# Fitting a minibinder to a strand edge of an ImmA/IrrE peptidase

An exposed strand edge poses a chemical problem: almost any extended peptide can supply its backbone hydrogen bonds, so recognition also requires side chains that suit the surroundings. On this target, an ImmA/IrrE family metallo-endopeptidase from the Terrabacteria group, those surroundings mix nonpolar residues, histidines and charges.

Target sequence: MPMCRLYGKSRPRGRPYRRRESPLVLKTDAYYRDLAADALRQAGILEPPVDMRVVADTIGVPVRPVRLAGFFSGMLVSEEGMPVMVVNATRDELHQRSTLAHMIGHVVIMLAEEGATYPRNVADHRPADVVGAELVLPEFMVADEARKWFNDYRYLARLFAVTEGEMMEKMKGLGLIKDRGIHWDY

Starting minibinder: MLFKLEVDDVRVEVDPLDSGGIEVRVFDDGDLEYSVEHPKPLQSVKTIFNDDGTVDLSVNGIDFTFLFD

The two are predicted to dock like this:
């Protein structure tokens, strides 16, 4: 018996920007993907590739590009829910995009769960990764474009500005292509 | 200096201010890249090195997440 379904596997209990009043809400990957989808809708972003700077601007978070040492990806600073994103301007566009997606993930979760700056359990950064991944590869866009382009994952990867591996994994997760992956590894 | 954290070329220093508060400064390879002030004396510091290579630092409730490759 799948307990996750009973706890709202596909039904987020909390509302964005509201204090939670229920004693327990199971926050699944679907809940975090919904937060990402809501941010994209608020930003008016309907077509790939998703511009993370537009998302950041929509949620009201400054992005400060700074030239840093090459191994330093960026820094998210937050005080009482007032975040600032610092991203390494020496890194290529895809790296900066990935860094921003992760940091936006943290901020979106914080905004949805008013009163939290970061997860108190700092070892649990996975929710921000789920939000960030969905911002880059939103289900509604991927499903629509896959239909238009006959599941051509190589073309879709270019359209979404992601790797072919990332697109294949997303499409497998959506049931658009089979787990056999063999034919596109070549 | 009240507190220091070093990770590779990134250094964080917390110093007292004449006002009675603190200043948190982030240096990269010796260059000051970010600073922020808090009006109260140093009350709390927490540092966590995460499995994914990020470093979380909290100073008086000012939260930093440092992202490295």
């Amino acid at each position: 018996m799948p307990m996750c379904r009973l706890y709202g596997k596909s039904r987020p209990r909390g509302r964005p920007y509201r204090r939670r009043e229920s004693p327990l809400v199971l926050k699944t990957d679907a809940y975090y993907r919904d937060l990402a989808a809501d941010a994209l809708r608020q930003a008016g972003i309907l077509e790939p590739p998703v511009d993370m700077r537009v998302v950041a601007d929509t949620i009201g978070v400054p992005v400060r590009p700074v030239r840093l040492a090459g191994f330093f990806s960026g820094m998210l600073v937050s005080e009482e829910g007032m975040p600032v994103m610092v991203v390494n301007a020496t890194r290529d566009e895809l790296h900066q995009r990935s860094t921003l997606a992760h940091m936006i993930g943290h901020v979106v979760i914080m905004l949805a769960e008013e009163g939290a700056t970061y997860p108190r359990n700092v070892a649990d950064h996975r929710p921000a990764d789920v939000v960030g991944a969905e911002l880059v590869l939103p289900e509604f866009m991927v499903a629509d474009e896959a239909r238009k382009w006959f599941n051509d994952y190589r073309y879709l990867a270019r359209l979404f500005a992601v790797t072919e591996g990332e697109m294949m994994e997303k499409m497998k997760g959506l049931g658009l292509i089979k787990d056999r992956g063999i034919h596109w590894d070549y | 200096m009240l507190f220091k954290l070093e990770v590779d070329d990134v250094r964080v220093e917390v110093d007292p201010l004449d006002s009675g508060g603190i200043e948190v400064r982030v240096f990269d390879d010796g260059d000051l890249e970010y600073s922020v002030e808090h009006p109260k004396p140093l009350q709390s510091v927490k540092t966590i090195f995460n499995d994914d290579g990020t470093v979380d630092l909290s100073v008086n409730g000012i939260d930093f997440t440092f992202l490295f490759d």

All structures and outcomes here are computed, and none has been confirmed by experiment.

Binder residues 63 to 67 pair with the target strand from S73 to S78. Each round makes substitutions in the running best binder, initially the starting design, and is judged against it.

## Round 1

Binder D56 hydrogen-bonds to target H125, and F66 rests against target F72 and M75. What does D56->Y + F66->Q do?

Prediction: The variant is predicted to bind more weakly, with no reliable pose. Polar glutamine probably suits the nonpolar patch poorly, though losing the aspartate's hydrogen bond could also contribute.

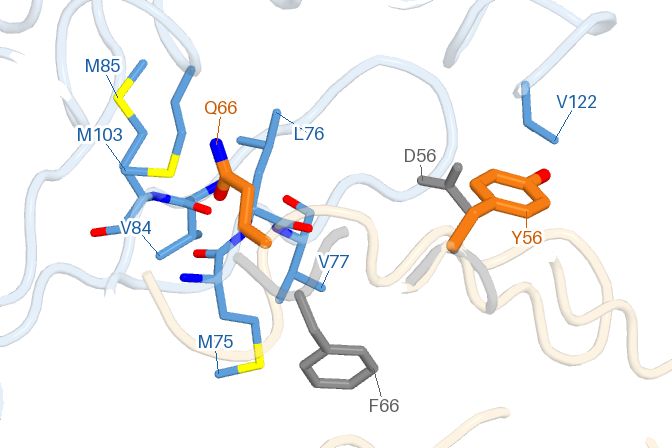
F66->Q + D56->Y overlaid on the earlier pose, with old side chains gray, new ones orange and target residues, including M75 and V122, blue. The close-ups each come from a single predicted structure, whose polar contacts are dashed; the text follows the consensus of the predictions, so the two can differ.

## Round 2

Beside F66, binder L67 pairs with the target backbone and contacts target G74, H102 and M103. How does F66->Y + L67->T fare?

Prediction: Weaker binding is expected, and the binder's placement is uncertain. Both substitutions add hydroxyls, which may be costly to bury without partners.

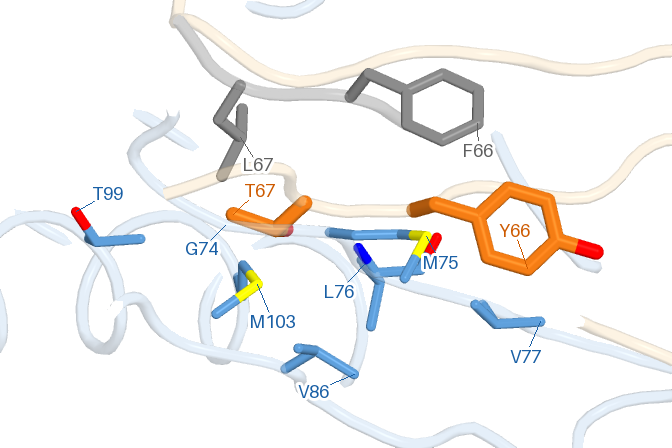
F66->Y + L67->T on the earlier pose, near target G74, M75 and M103.

## Round 3

Binder V26 touches target M75, while I62 lies against target E79. What follows from V26->F + I62->S?

Prediction: This pair is predicted to bind more weakly. Its contacts cannot be assigned, but phenylalanine may crowd the methionine, and serine offers less packing surface.

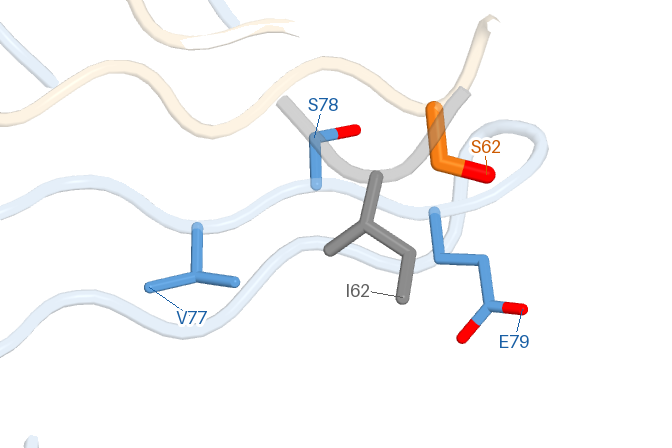
I62->S on the earlier pose, beside target V77, S78 and E79.

## Round 4

Binder D63 shares a backbone hydrogen bond with target S78 and touches target Y118; L67 reaches target H102 and M103. What about D63->A + L67->V?

Prediction: Modelled binding weakens, and no dependable arrangement emerges. Valine keeps the nonpolar character but may fall short of the target helix, while alanine may lose the tyrosine contact.

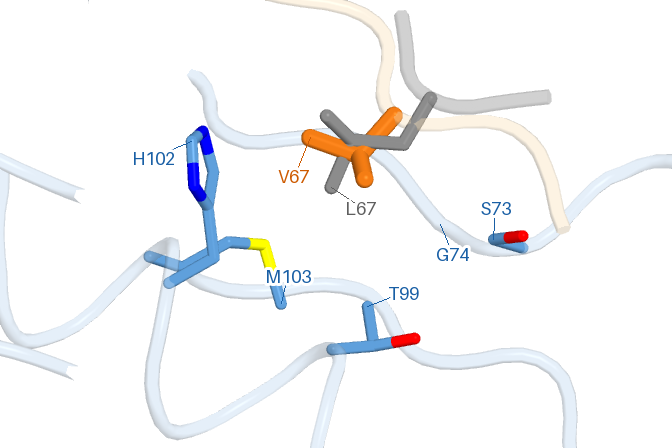
L67->V on the earlier pose, with target G74, H102 and M103.

## Round 5

Binder H38 grazes target E79, and F64 covers target M75 and V77. How does H38->N + F64->Y compare?

Prediction: It is expected to bind more weakly, so the starting design remains the running best. The geometry is uncertain, but the added hydroxyl may be unwelcome among nonpolar neighbors.

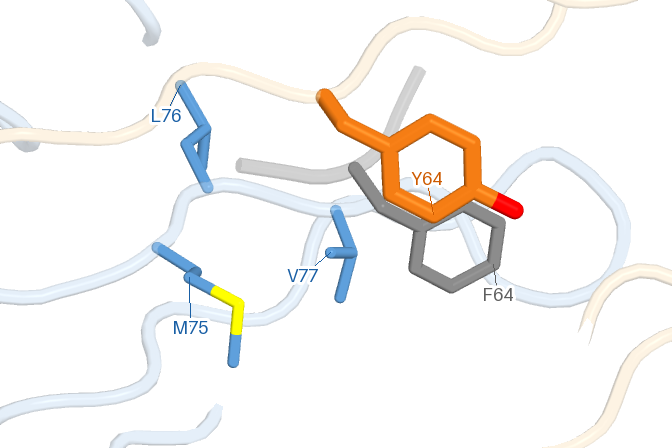
F64->Y beside target M75, L76 and V77.

## Round 6

Binder D31 has no lasting target contact. D69 hydrogen-bonds to target F71, S73 and H95 and forms a salt bridge with target R91. What does D31->K + D69->Y bring?

Prediction: The variant is predicted to bind far more tightly and becomes the running best. K31 still lacks a steady partner. Y69 loses the salt bridge but hydrogen-bonds to all of those target residues through its backbone. These contacts do not explain so large a gain, and neither substitution can be credited alone.

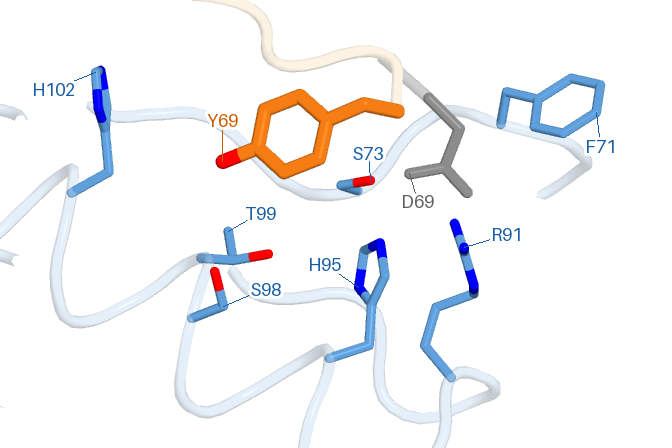
D69->Y among target F71, S73, R91 and H95.

## Round 7

Binder K46 brushes target N121, while L67 sits against target G74, H102 and M103. What happens with K46->Y + L67->Q?

Prediction: Computed binding is far weaker, without a trustworthy pose. Glutamine is near leucine in size, so burying its polar amide is a plausible cause, although the new tyrosine may share responsibility.

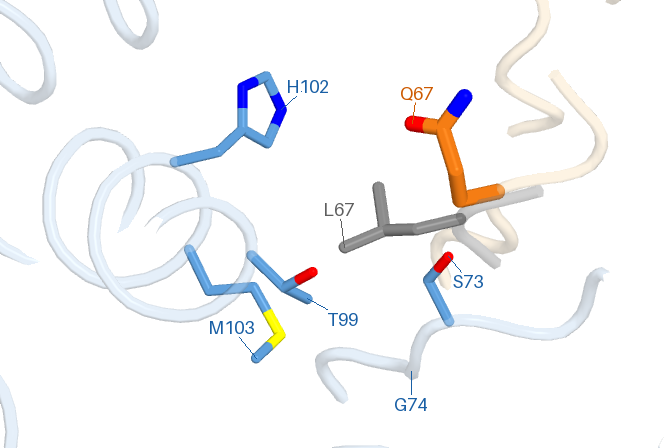
L67->Q on the earlier pose, near target G74, H102 and M103.

## Round 8

Binder D9 scarcely reaches target A69, and T65 pairs backbones with target L76. What is the effect of D9->L + T65->I?

Prediction: Tighter binding is predicted, and both substitutions carry forward. L9 settles against target A69. I65 keeps the backbone pairing and adds packing with target L76, H106 and H125. Elsewhere, binder D8 gains a hydrogen bond to target F71, and binder E33 one to target R64. Extra buried nonpolar surface probably helps, and isoleucine retains threonine's strand-favoring branched shape.

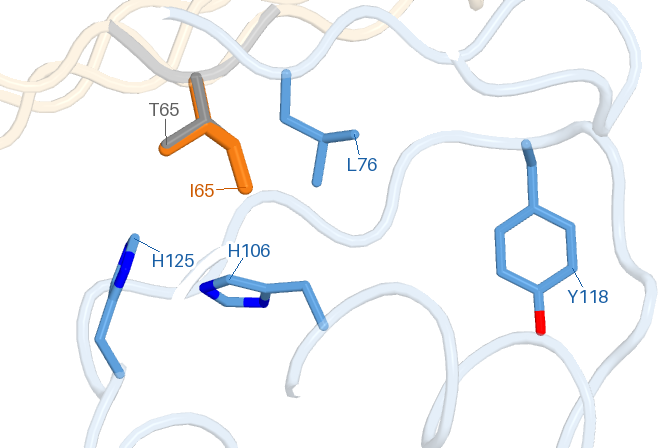
T65->I with target L76, H106, Y118 and H125.

## Round 9

Binder Y34 lies across target M75 and V77, and L67 meets target G74 and M103. Where does Y34->V + L67->N lead?

Prediction: The design is expected to bind far more weakly and cannot be placed reliably. Valine may leave the nonpolar patch uncovered, while asparagine puts a polar group beside target M103.

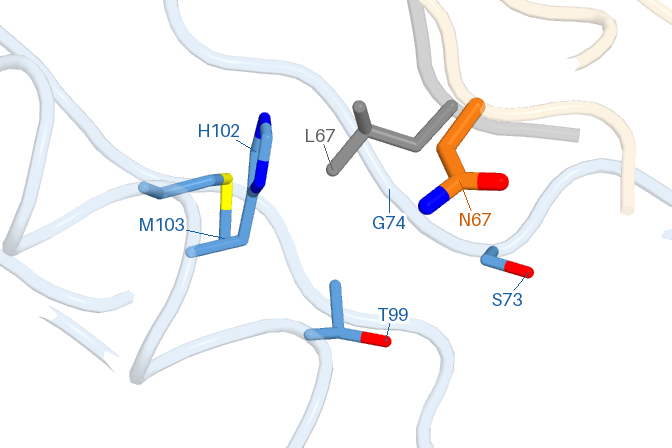
L67->N on the earlier pose, beside target G74, H102 and M103.

## Round 10

Binder Y34 covers target M75 and V77, whereas I62 now only skims target V77, S78 and E79. How does Y34->M + I62->Y fare?

Prediction: Much weaker binding is computed, leaving the new contacts unclear. Flexible methionine may replace a flat ring poorly, or tyrosine may be too bulky at position 62.

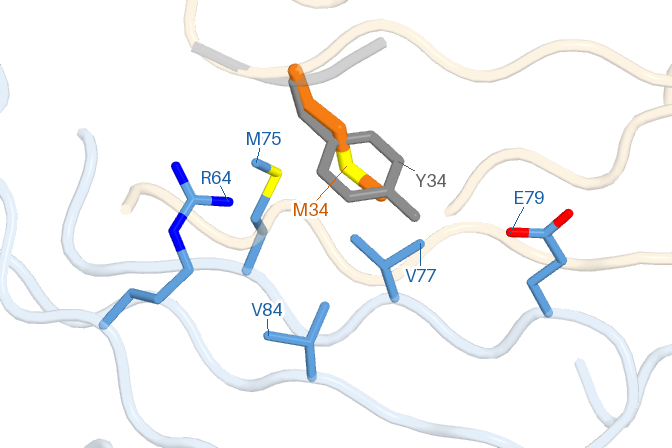
Y34->M on the earlier pose, near target M75 and V77.

## Round 11

Binder F64 contacts target V77, and I65 nestles among target L76, H106 and H125. What does F64->D + I65->V change?

Prediction: This variant is predicted to bind far more weakly, with no settled pose. Placing a charge against nonpolar surface is probably costly, and shortening isoleucine may sacrifice further packing.

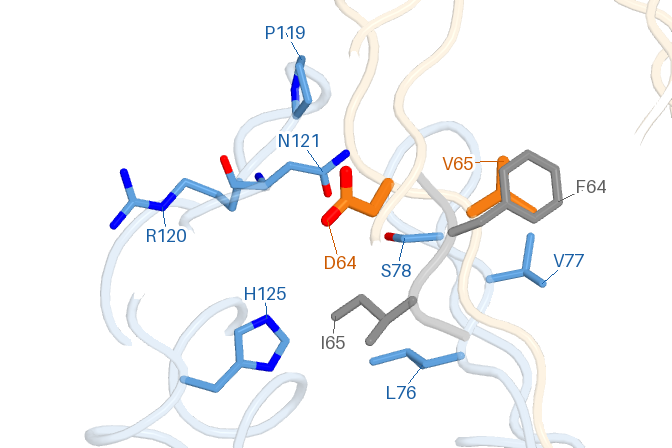
F64->D + I65->V on the earlier pose, with target L76, V77 and H125.

## Round 12

Binder L9 touches target A69, and Y34 spans target M75 and V77. What results from L9->T + Y34->L?

Prediction: Modelled binding is weaker. Both new residues keep those partners, and T9 even hydrogen-bonds to the backbone of target A69, so the contacts alone do not explain the loss. Smaller side chains may cover the same surfaces less fully.

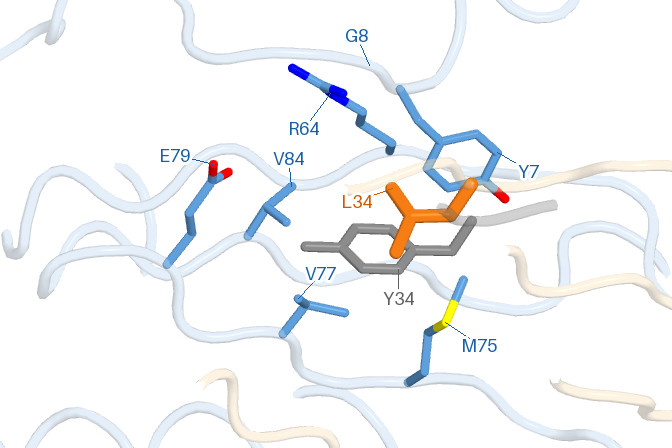
Y34->L beside target R64, M75 and V77.

## Round 13

Binder E33 touches target L68 and hydrogen-bonds through its backbone to target R64; T54 leans on target H125. How does E33->I + T54->S compare?

Prediction: The pair is predicted to bind more tightly, giving a new running best. I33 contacts target L68 and F72, and S54 hydrogen-bonds to target H125. A hydrocarbon likely suits that nonpolar loop better than a carboxylate, but either substitution could supply the gain.

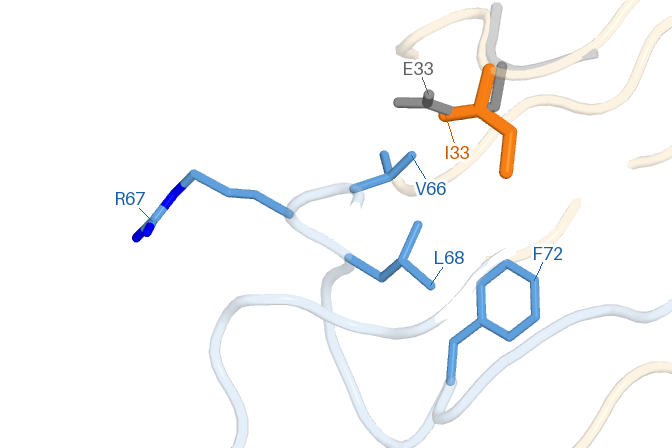
E33->I near target V66, R67, L68 and F72.

## Round 14

Binder D8 touches target F71 and hydrogen-bonds to its backbone. Y69 uses its own backbone to engage target F71, S73, R91 and H95. What about D8->K + Y69->D?

Prediction: Expected binding is about the same, and the running best stays. D69 restores the salt bridge with target R91, but K8 hardly reaches target F71, and some packing with target A69 and Y118 disappears. Gains and losses may cancel, or neither side chain may matter much.

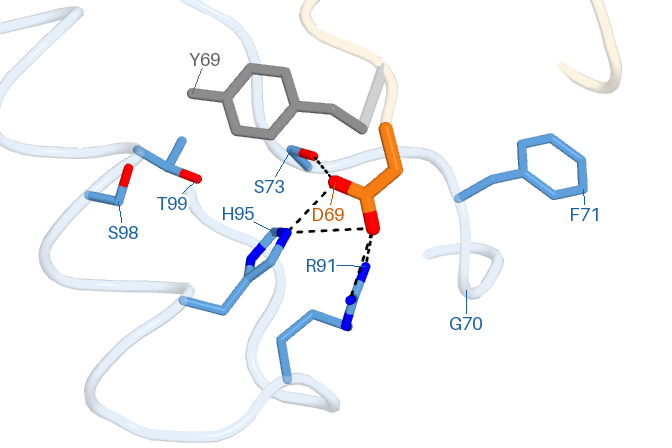
Y69->D among target F71, S73, R91 and H95.

## Round 15

Binder D29 rests on target A69, and E37 lightly touches target E79. What does D29->T + E37->R do?

Prediction: Computed binding is essentially unchanged, so neither substitution is kept. T29 only grazes target A69, and R37 has no steady partner. Binder N50 gains a hydrogen bond to target H125, while binder D8 and L9 lose their loop contacts, suggesting that these peripheral interactions are exchangeable.

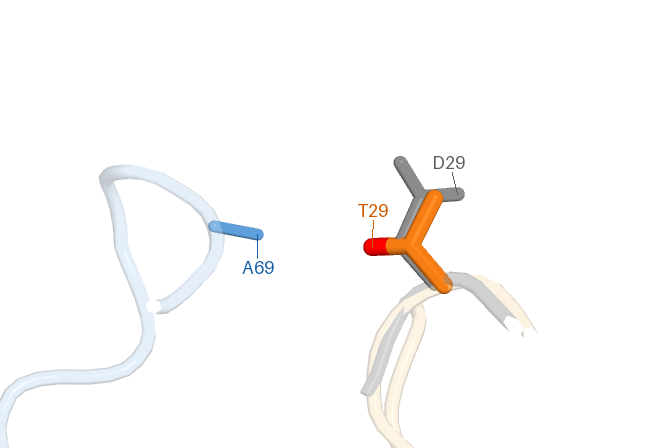
D29->T beside target A69.

## What this target wants

The overall best design comes from round 13 and is predicted to bind far more tightly than the start. It carries D9->L + D31->K + E33->I + T54->S + T65->I + D69->Y.

Final sequence: MLFKLEVDLVRVEVDPLDSGGIEVRVFDDGKLIYSVEHPKPLQSVKTIFNDDGSVDLSVNGIDFIFLFY

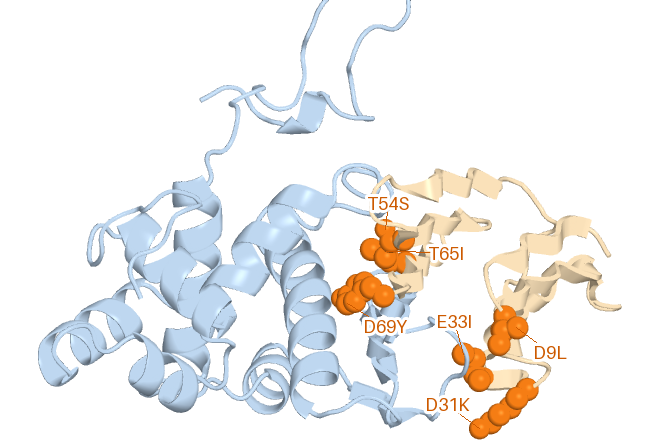
The final complex, with the target pale blue, the binder pale orange and side chains that differ from the start as orange spheres.

The predictions favor a binder strand that pairs with target S73 to S78 and carries substantial nonpolar side chains: F64 against target V77, I65 against target L76 and nearby histidines, F66 against target F72 and M75, and L67 against target H102 and M103. Around it, they favor aromatic Y34, nonpolar residues at binder positions 9 and 33, and small hydrogen-bonding residues at 54 and 56 facing target H125. Binder K31 and Y69 together bring the largest predicted gain, though its cause is unclear.

The predictions disfavor polar or charged replacements at binder positions 64, 66 and 67, shorter side chains along that strand, and loss of the ring at 34. Because every substitution comes with a partner, these preferences are inferences, best supported at positions 34 and 67, where several different replacements agree.